# A nanobody interface on a SnoaL-like protein from Aquimarina

The target was a SnoaL-like protein, or possibly one domain of it, from an unclassified Aquimarina. The site lay mainly on its β-strands and extended into adjoining loops.

Target sequence: MKKKPQEVFEDHLKAIEALNPIAVMDNYAADALFVTPEGTYKGKKEILKFYKKILPKLKNFDAKSIRQSMCSNIINLIWFVKNRNVETDIYIIINEKIQYQRCSGIIK

Starting nanobody (VHH): EVQLVESGGGVVQPGGSLRLSCAASGSIASDNLMAWYRQAPGKQRELVALILTDGTIFSADSVKGRFTISRVNAKDTVYLQMNSLRPEDTALYYCYMKDLGGLDLPEYWGQGTLVTVSS

Predicted starting complex, target first:
């Protein structure tokens, strides 16, 4: 069964909303890269460590705005954090997995 | 606004090579992504390869080892070197650009250049 990039991304958001780091990892490629301003997480083991730290902090996260390219493997997530400017993430989804992610900041 | 102009398509024998180029003009963001997509008759448009301004590259498995994407940022131009071409590579190839800076995140498509691989 072949998932479209949008379906992969929707599953990713559901896993984040559920605060379930194992479910989040199901959507990443084994060699995925996650680039942040503070460094790059390489592979599912490092990305899992990131999500185990950040997911508890997200339970009070509210509001988001998502923009996507139609028929595209590239998805931008634009989201609003209370009392701050917007944060942005880019996802590149290839072969039904997140292969690359870059964020503009880290939620604290 | 950004305009994308592709060139380099044509008819080749199986095993042959072609080099596609796409020149971008207009208000080009310094942080962007360029890509090649293709659409074969009766099929959905699919990603072939993409490249970010920092040189990061991803390619579809079906073209790995045969196609190489590259770019010259000073010219806002992306290339696709296609080697060992097969009949299944026959498609209309589209240049794509996405602005990665700022909040508008606009994207642009070229008109396409036809590649036909036939004996």
């Amino acid at each position: 069964m072949k998932k479209k990039p949008q379906e992969v991304f929707e599953d990713h958001l559901k896993a984040i909303e559920a605060l379930n780091p194992i479910a989040v990892m199901d959507n990443y490629a084994a060699d995925a890269l996650f680039v942040t301003p503070e460094g790059t997480y390489k592979g599912k083991k490092e990305i899992l460590k990131f999500y185990k730290k950040i997911l508890p902090k997200l339970k009070n996260f509210d509001a988001k705005s998502i923009r996507q390219s139609m028929c595209s493997n590239i998805i931008n997530l634009i989201w609003f954090v209370k009392n701050r400017n917007v944060e942005t993430d880019i996802y590149i989804i290839i072969n039904e997995k997140i292969q690359y992610q870059r964020c503009s900041g880290i939620i604290k | 606004e950004v305009q994308l102009v592709e060139s380099g398509g044509g008819v080749v024998q199986p095993g042959g090579s072609l080099r596609l180029s796409c020149a971008a003009s207009g208000s080009i963001a310094s942080d962007n992504l360029m890509a090649w997509y293709r659409q074969a008759p009766g099929k959905q448009r699919e990603l072939v390869a993409l490249i970010l301004t920092d040189g990061t590259i991803f390619s579809a498995d079906s073209v790995k080892g045969r196609f190489t994407i590259s770019r010259v940022n000073a010219k806002d131009t992306v290339y696709l070197q296609m080697n060992s071409l097969r009949p299944e590579d026959t498609a209309l190839y589209y240049c794509y650009m996405k602005d990665l800076g700022g909040l508008d995140l606009p994207e642009y498509w070229g008109q396409g250049t036809l590649v036909t691989v036939s004996s």

All structures and outcomes described here were computed, and none was measured. Residues are numbered sequentially along each chain, without an antibody numbering scheme. Mutations were always in the binder, and each variant was made from, and compared with, the best design so far.

## CDR2 and the surrounding contacts

Leu52→Ser + Tyr96→Asn altered a CDR2 residue lying against target Tyr100 and a CDR3 residue against target Ile74. Predicted affinity was greatly reduced. No reliable complex emerged, perhaps because both smaller, polar side chains left hydrophobic surface uncovered.

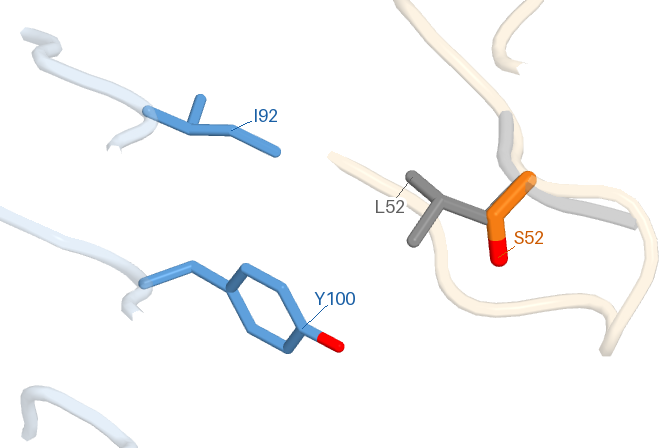
Leu52→Ser near target Ile92 and Tyr100, overlaid on the earlier pose, with the old side chain gray, the new one orange and target residues blue. In every panel, a dashed line is a polar contact in that particular model; some don't hold up in repeat predictions, and the text doesn't count them.

Leu33→Tyr + Phe58→Met changed a CDR1 contact with target Ile74 and a CDR2 ring touching target Ile92, Ile94, Gln99 and Tyr100. With this pair present, the binder's hold was predicted to loosen sharply. Its placement became uncertain; tyrosine may have been too bulky, or methionine too flexible.

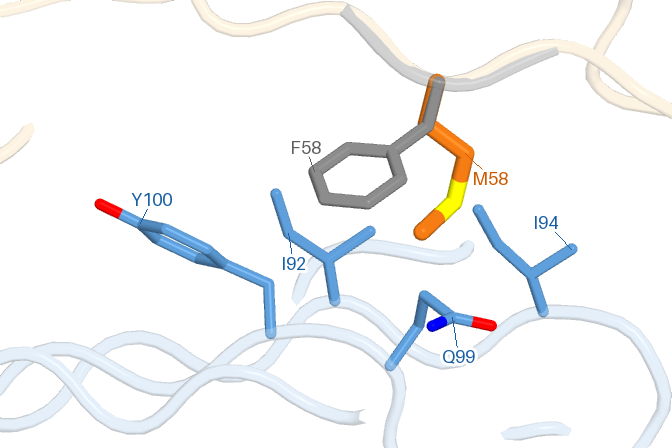
Phe58→Met overlaid on the earlier pose, with target Ile92, Ile94, Gln99 and Tyr100.

Phe58→His + Lys98→Phe replaced the same ring and a CDR3 lysine that hydrogen-bonded to target Ser69 and Asn76 and touched Ile74. The computed verdict was a severely impaired binder. No dependable pose was found. Histidine may have been too polar for the target isoleucines, and phenylalanine could not supply the lysine's hydrogen bonds.

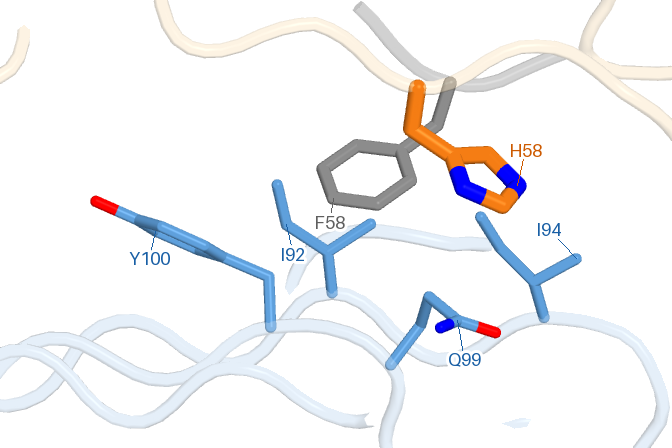
Phe58→His beside target Ile92, Ile94, Gln99 and Tyr100.

Leu52→Gln + Glu107→Arg involved the contact with target Tyr100 and a CDR3 glutamate with no steady partner. Modelled affinity fell steeply. The binding mode was unresolved, and either the polar amide or the charge reversal could have been responsible.

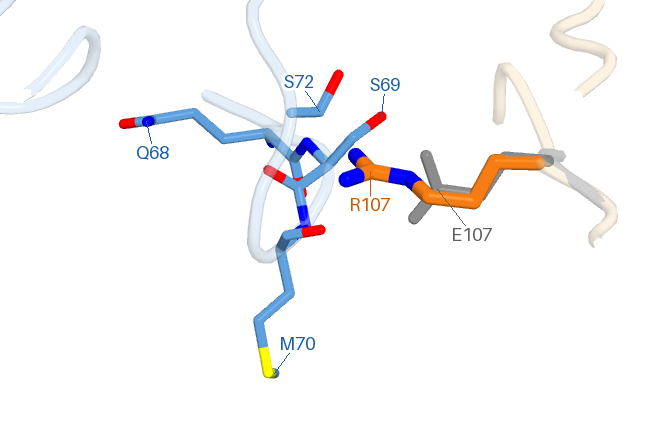
Glu107→Arg overlaid on the earlier pose, near target Gln68, Ser69, Met70 and Ser72.

Leu50→Phe + Leu105→His exchanged two leucines, one in CDR2 against target Ile92 and one in CDR3 against target Asn76 and Ile78. The hold on the target was expected to weaken greatly. The complex could not be placed reliably, possibly because rigid rings fitted poorly where leucines had sat.

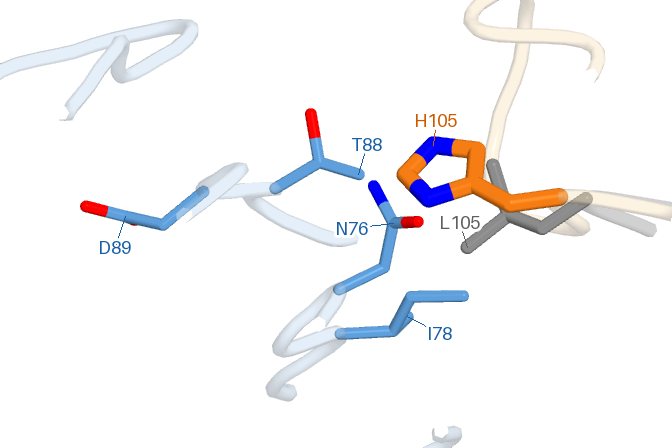
Leu105→His overlaid on the earlier pose, with target Asn76, Ile78, Thr88 and Asp89.

## CDR3 and the adjacent loops

Leu103→Lys + Glu107→Asp shortened the unpartnered glutamate and replaced a CDR3 leucine that touched target Val86 and hydrogen-bonded through its backbone to target Arg67. The prediction was a much poorer binder. No clear pose remained; a charge beside the target valine was one plausible cause.

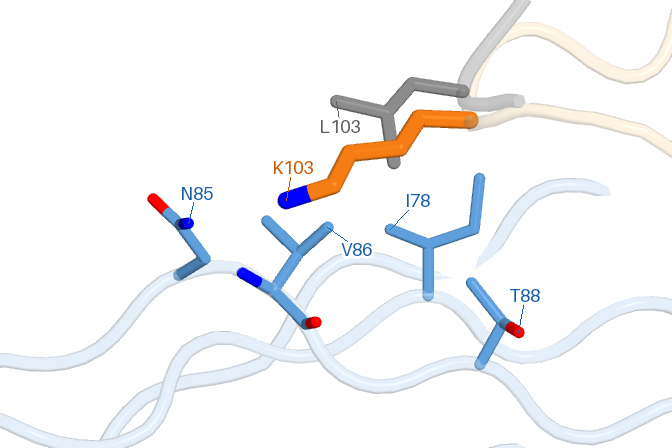
Leu103→Lys overlaid on the earlier pose, near target Ile78, Asn85, Val86 and Thr88.

Lys98→Leu + Leu103→Thr changed the residue bonded to target Ser69 and Asn76 and the one against target Val86. Predicted affinity dropped markedly. The binder had no well-defined position, which could have reflected lost hydrogen bonds, reduced hydrophobic contact or both.

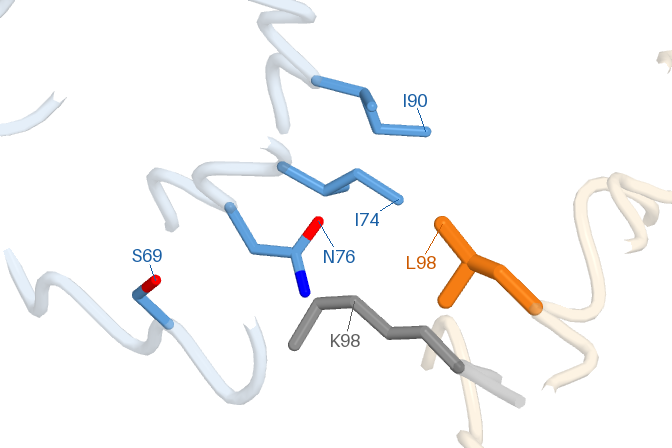
Lys98→Leu with target Ser69, Ile74, Asn76 and Ile90.

Asp31→Asn + Leu50→Thr altered a CDR1 salt bridge to target Arg102 and the contact with target Ile92. Given both mutations, the modelled hold loosened greatly. No trustworthy complex formed. Asparagine lacked the charge for a salt bridge, and threonine may have been too short to reach the isoleucine.

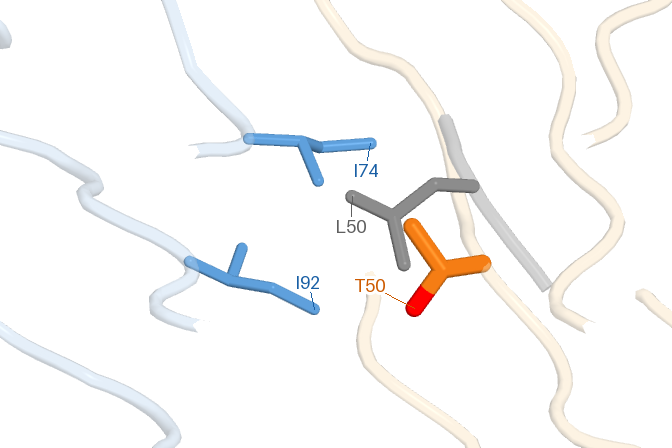
Leu50→Thr near target Ile74 and Ile92.

Lys98→Leu + Asp104→Ile again replaced the lysine bonded to target Ser69 and Asn76, now with a CDR3 aspartate that only grazed target Arg67. The computed verdict was an improved binder, and this became the best design so far. Leu98 lay against target Met70 and Ile74, and Ile104 against target Ile78. The backbones of binder Leu103 and Leu105 gained hydrogen bonds to target Asn76 and Gln68, respectively, although binder Tyr96 lost target Ile74 and binder Leu100 lost target Ile90.

Exchanging charges for aliphatic groups probably helped CDR3 settle onto the hydrophobic strands. Because Lys98→Leu had fared badly alongside Leu103→Thr, its effect evidently depended on the accompanying mutation.

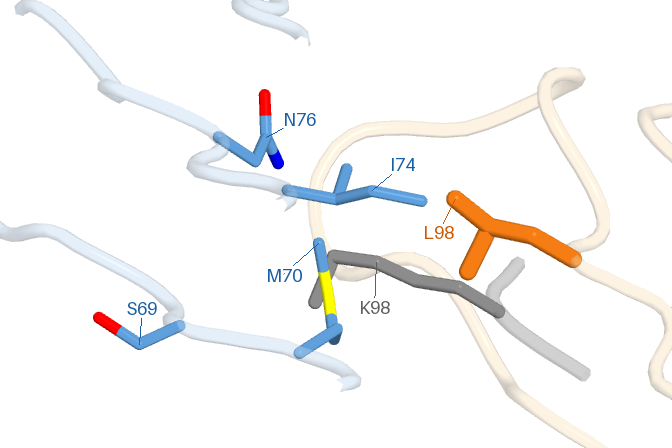
Lys98→Leu among target Ser69, Met70, Ile74 and Asn76.

Leu52→Ile + Leu98→Arg modified the contact with target Tyr100 and the new one with target Met70 and Ile74. Predicted affinity was much lower. Ile52 still touched the tyrosine, and binder Asp54 gained bonds to target Tyr100 and Arg102. Arg98 hydrogen-bonded to target Asn76, but the leucine's hydrophobic contacts and both new CDR3 backbone bonds disappeared. The added polar interactions apparently could not compensate.

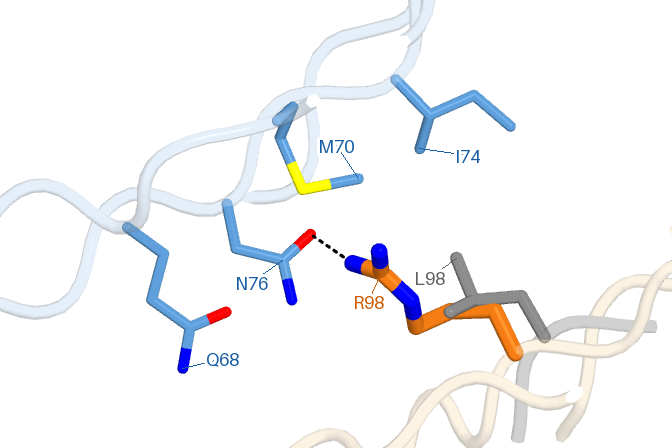
Leu98→Arg with target Gln68, Met70, Ile74 and Asn76.

## The CDRs across the strand face

Leu33→Tyr + Leu50→His replaced the leucines against target Ile74 and Ile92. With these mutations, the hold was expected to slacken severely. The pose became indeterminate, suggesting that polar rings suited this hydrophobic patch poorly.

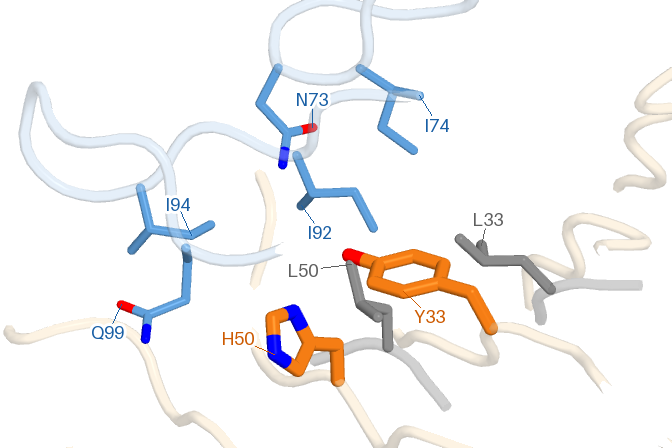
Leu33→Tyr + Leu50→His near target Asn73, Ile74, Ile92, Ile94 and Gln99.

Leu105→Asn + Glu107→Asp changed two CDR3 residues. The leucine now touched target Asn76 and Ile90, with a backbone bond to Gln68, and the glutamate lay against target Met70. The modelled result was a strongly impaired binder. Asn105 still touched the isoleucine, but its backbone bond moved to target Asn76. Neither Asp107 nor binder Leu98 kept contact with target Met70, and uncovering that methionine may have been costly.

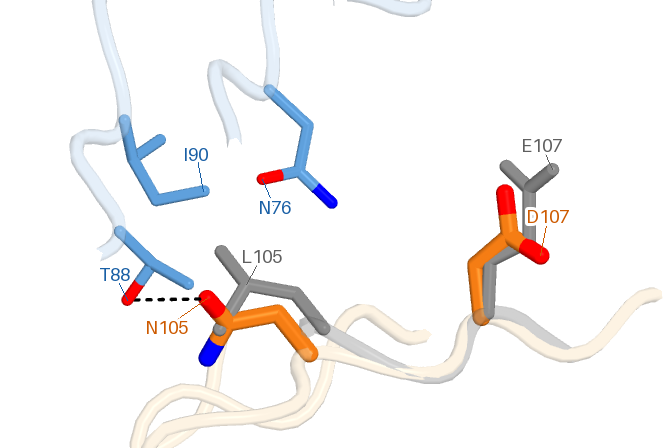
Leu105→Asn + Glu107→Asp near target Asn76, Thr88 and Ile90, with the old binder overlaid on the new pose.

Ser59→Phe + Leu103→Val altered a CDR2 serine without a steady partner and the leucine against target Val86. Predicted affinity improved, and both mutations were carried forward. Val103 kept the backbone bond to target Asn76 and now touched target Ile78 and Thr88. Phe59 only brushed target Ile94 and Asn95, while framework Asp61 gained a backbone bond to that asparagine. Unlike the lysine and threonine tried earlier, valine kept position 103 nonpolar, which may have mattered, though neither mutation was tested alone.

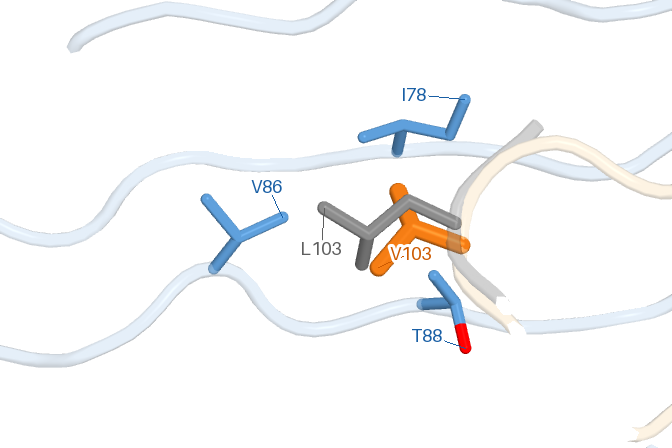
Leu103→Val beside target Ile78, Val86 and Thr88.

Leu100→Ile + Leu105→Trp changed CDR3 residues touching target Arg102 and target Asn76 and Ile90, respectively. The hold was predicted to loosen greatly. Ile100 made a backbone bond to the arginine, and Trp105 added contact with target Met70 but lost the backbone bond to target Gln68. The large ring may have displaced the loop.

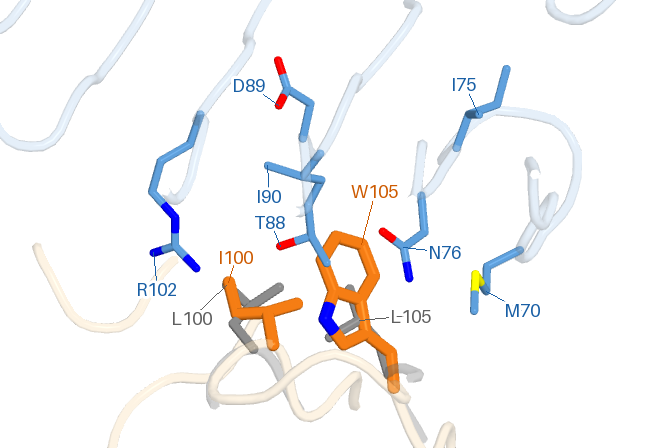
Leu105→Trp + Leu100→Ile with target residues including Met70, Asn76, Ile90 and Arg102.

Leu98→Phe + Glu107→Leu replaced two residues against target Met70, the first also touching target Ile74. The computed verdict was a far weaker binder. Both kept their partners, and Phe98 also reached target Ile90, so the contacts did not explain the loss.

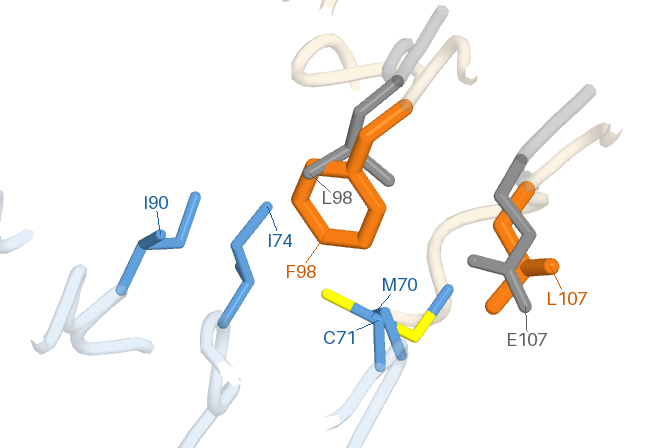
Leu98→Phe + Glu107→Leu near target Met70, Cys71, Ile74 and Ile90.

Phe58→Leu + Pro106→Glu changed the ring then touching target Ile94, Gln99 and Tyr100 and a CDR3 proline with no steady contact. Modelled affinity rose, and the pair was retained. Leu58 lay against target Ile92 and Gln99, while binder Asp54 hydrogen-bonded to target Tyr100 and binder Thr56 rested against it. Binder Leu100 and Val103 lost target Arg102 and Thr88, respectively. The compact leucine may have let CDR2 sit closer. Glu106 found no partner, but could have acted through loop shape.

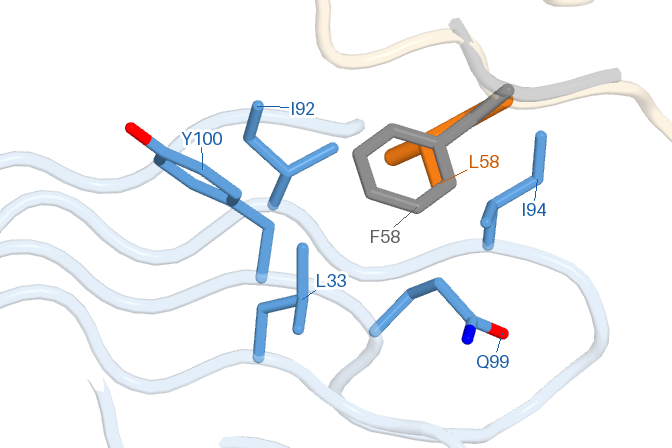
Phe58→Leu with target Leu33, Ile92, Ile94, Gln99 and Tyr100.

## The assembled interface

The best design overall carried Phe58→Leu + Ser59→Phe + Lys98→Leu + Leu103→Val + Asp104→Ile + Pro106→Glu. It was predicted to bind far better than the starting nanobody, with a confidently modelled interface.

Final sequence: EVQLVESGGGVVQPGGSLRLSCAASGSIASDNLMAWYRQAPGKQRELVALILTDGTILFADSVKGRFTISRVNAKDTVYLQMNSLRPEDTALYYCYMLDLGGVILEEYWGQGTLVTVSS

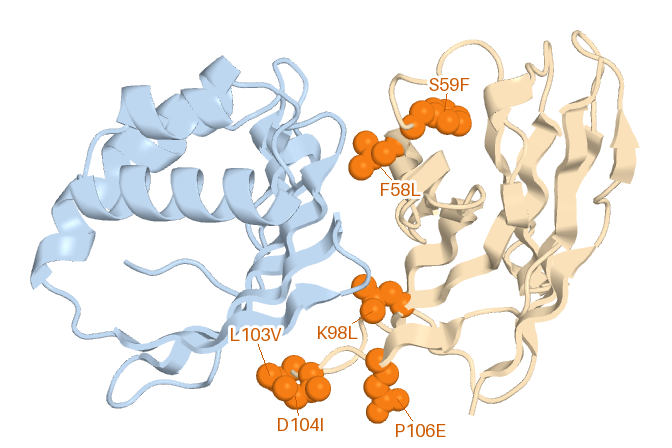
The final complex, with the target pale blue, the binder pale orange and side chains differing from the start shown as orange spheres.

The predictions favored medium-sized aliphatic side chains over the target's hydrophobic strands. Binder Leu33 and Leu98 covered target Ile74, Leu50 and Leu58 covered target Ile92, and Leu52 met target Tyr100. In CDR3, Val103 sat against target Ile78, and Leu105 against target Met70 and Ile90. Isoleucine at 104 accompanied a predicted gain, though it kept no steady contact in the final model.

Polar anchors completed the favored arrangement: binder Asp31 with target Arg102, Asp54 with target Tyr100, Asp61 with target Asn95, and framework Tyr37 with target Cys71 and Asn73. The backbone at binder positions 103 and 105 bonded to target Asn76 and Gln68.

The predictions disfavored polar or charged replacements at the aliphatic positions, rings at 33, 50, 98 and 105, and every tested substitution of Leu52 or Glu107. Since all mutations came in pairs, these preferences remain inferences. Overall, the models favored close hydrophobic fit with the CDR3 backbone bonds intact, while extra bulk or additional contacts did not in themselves bring a gain.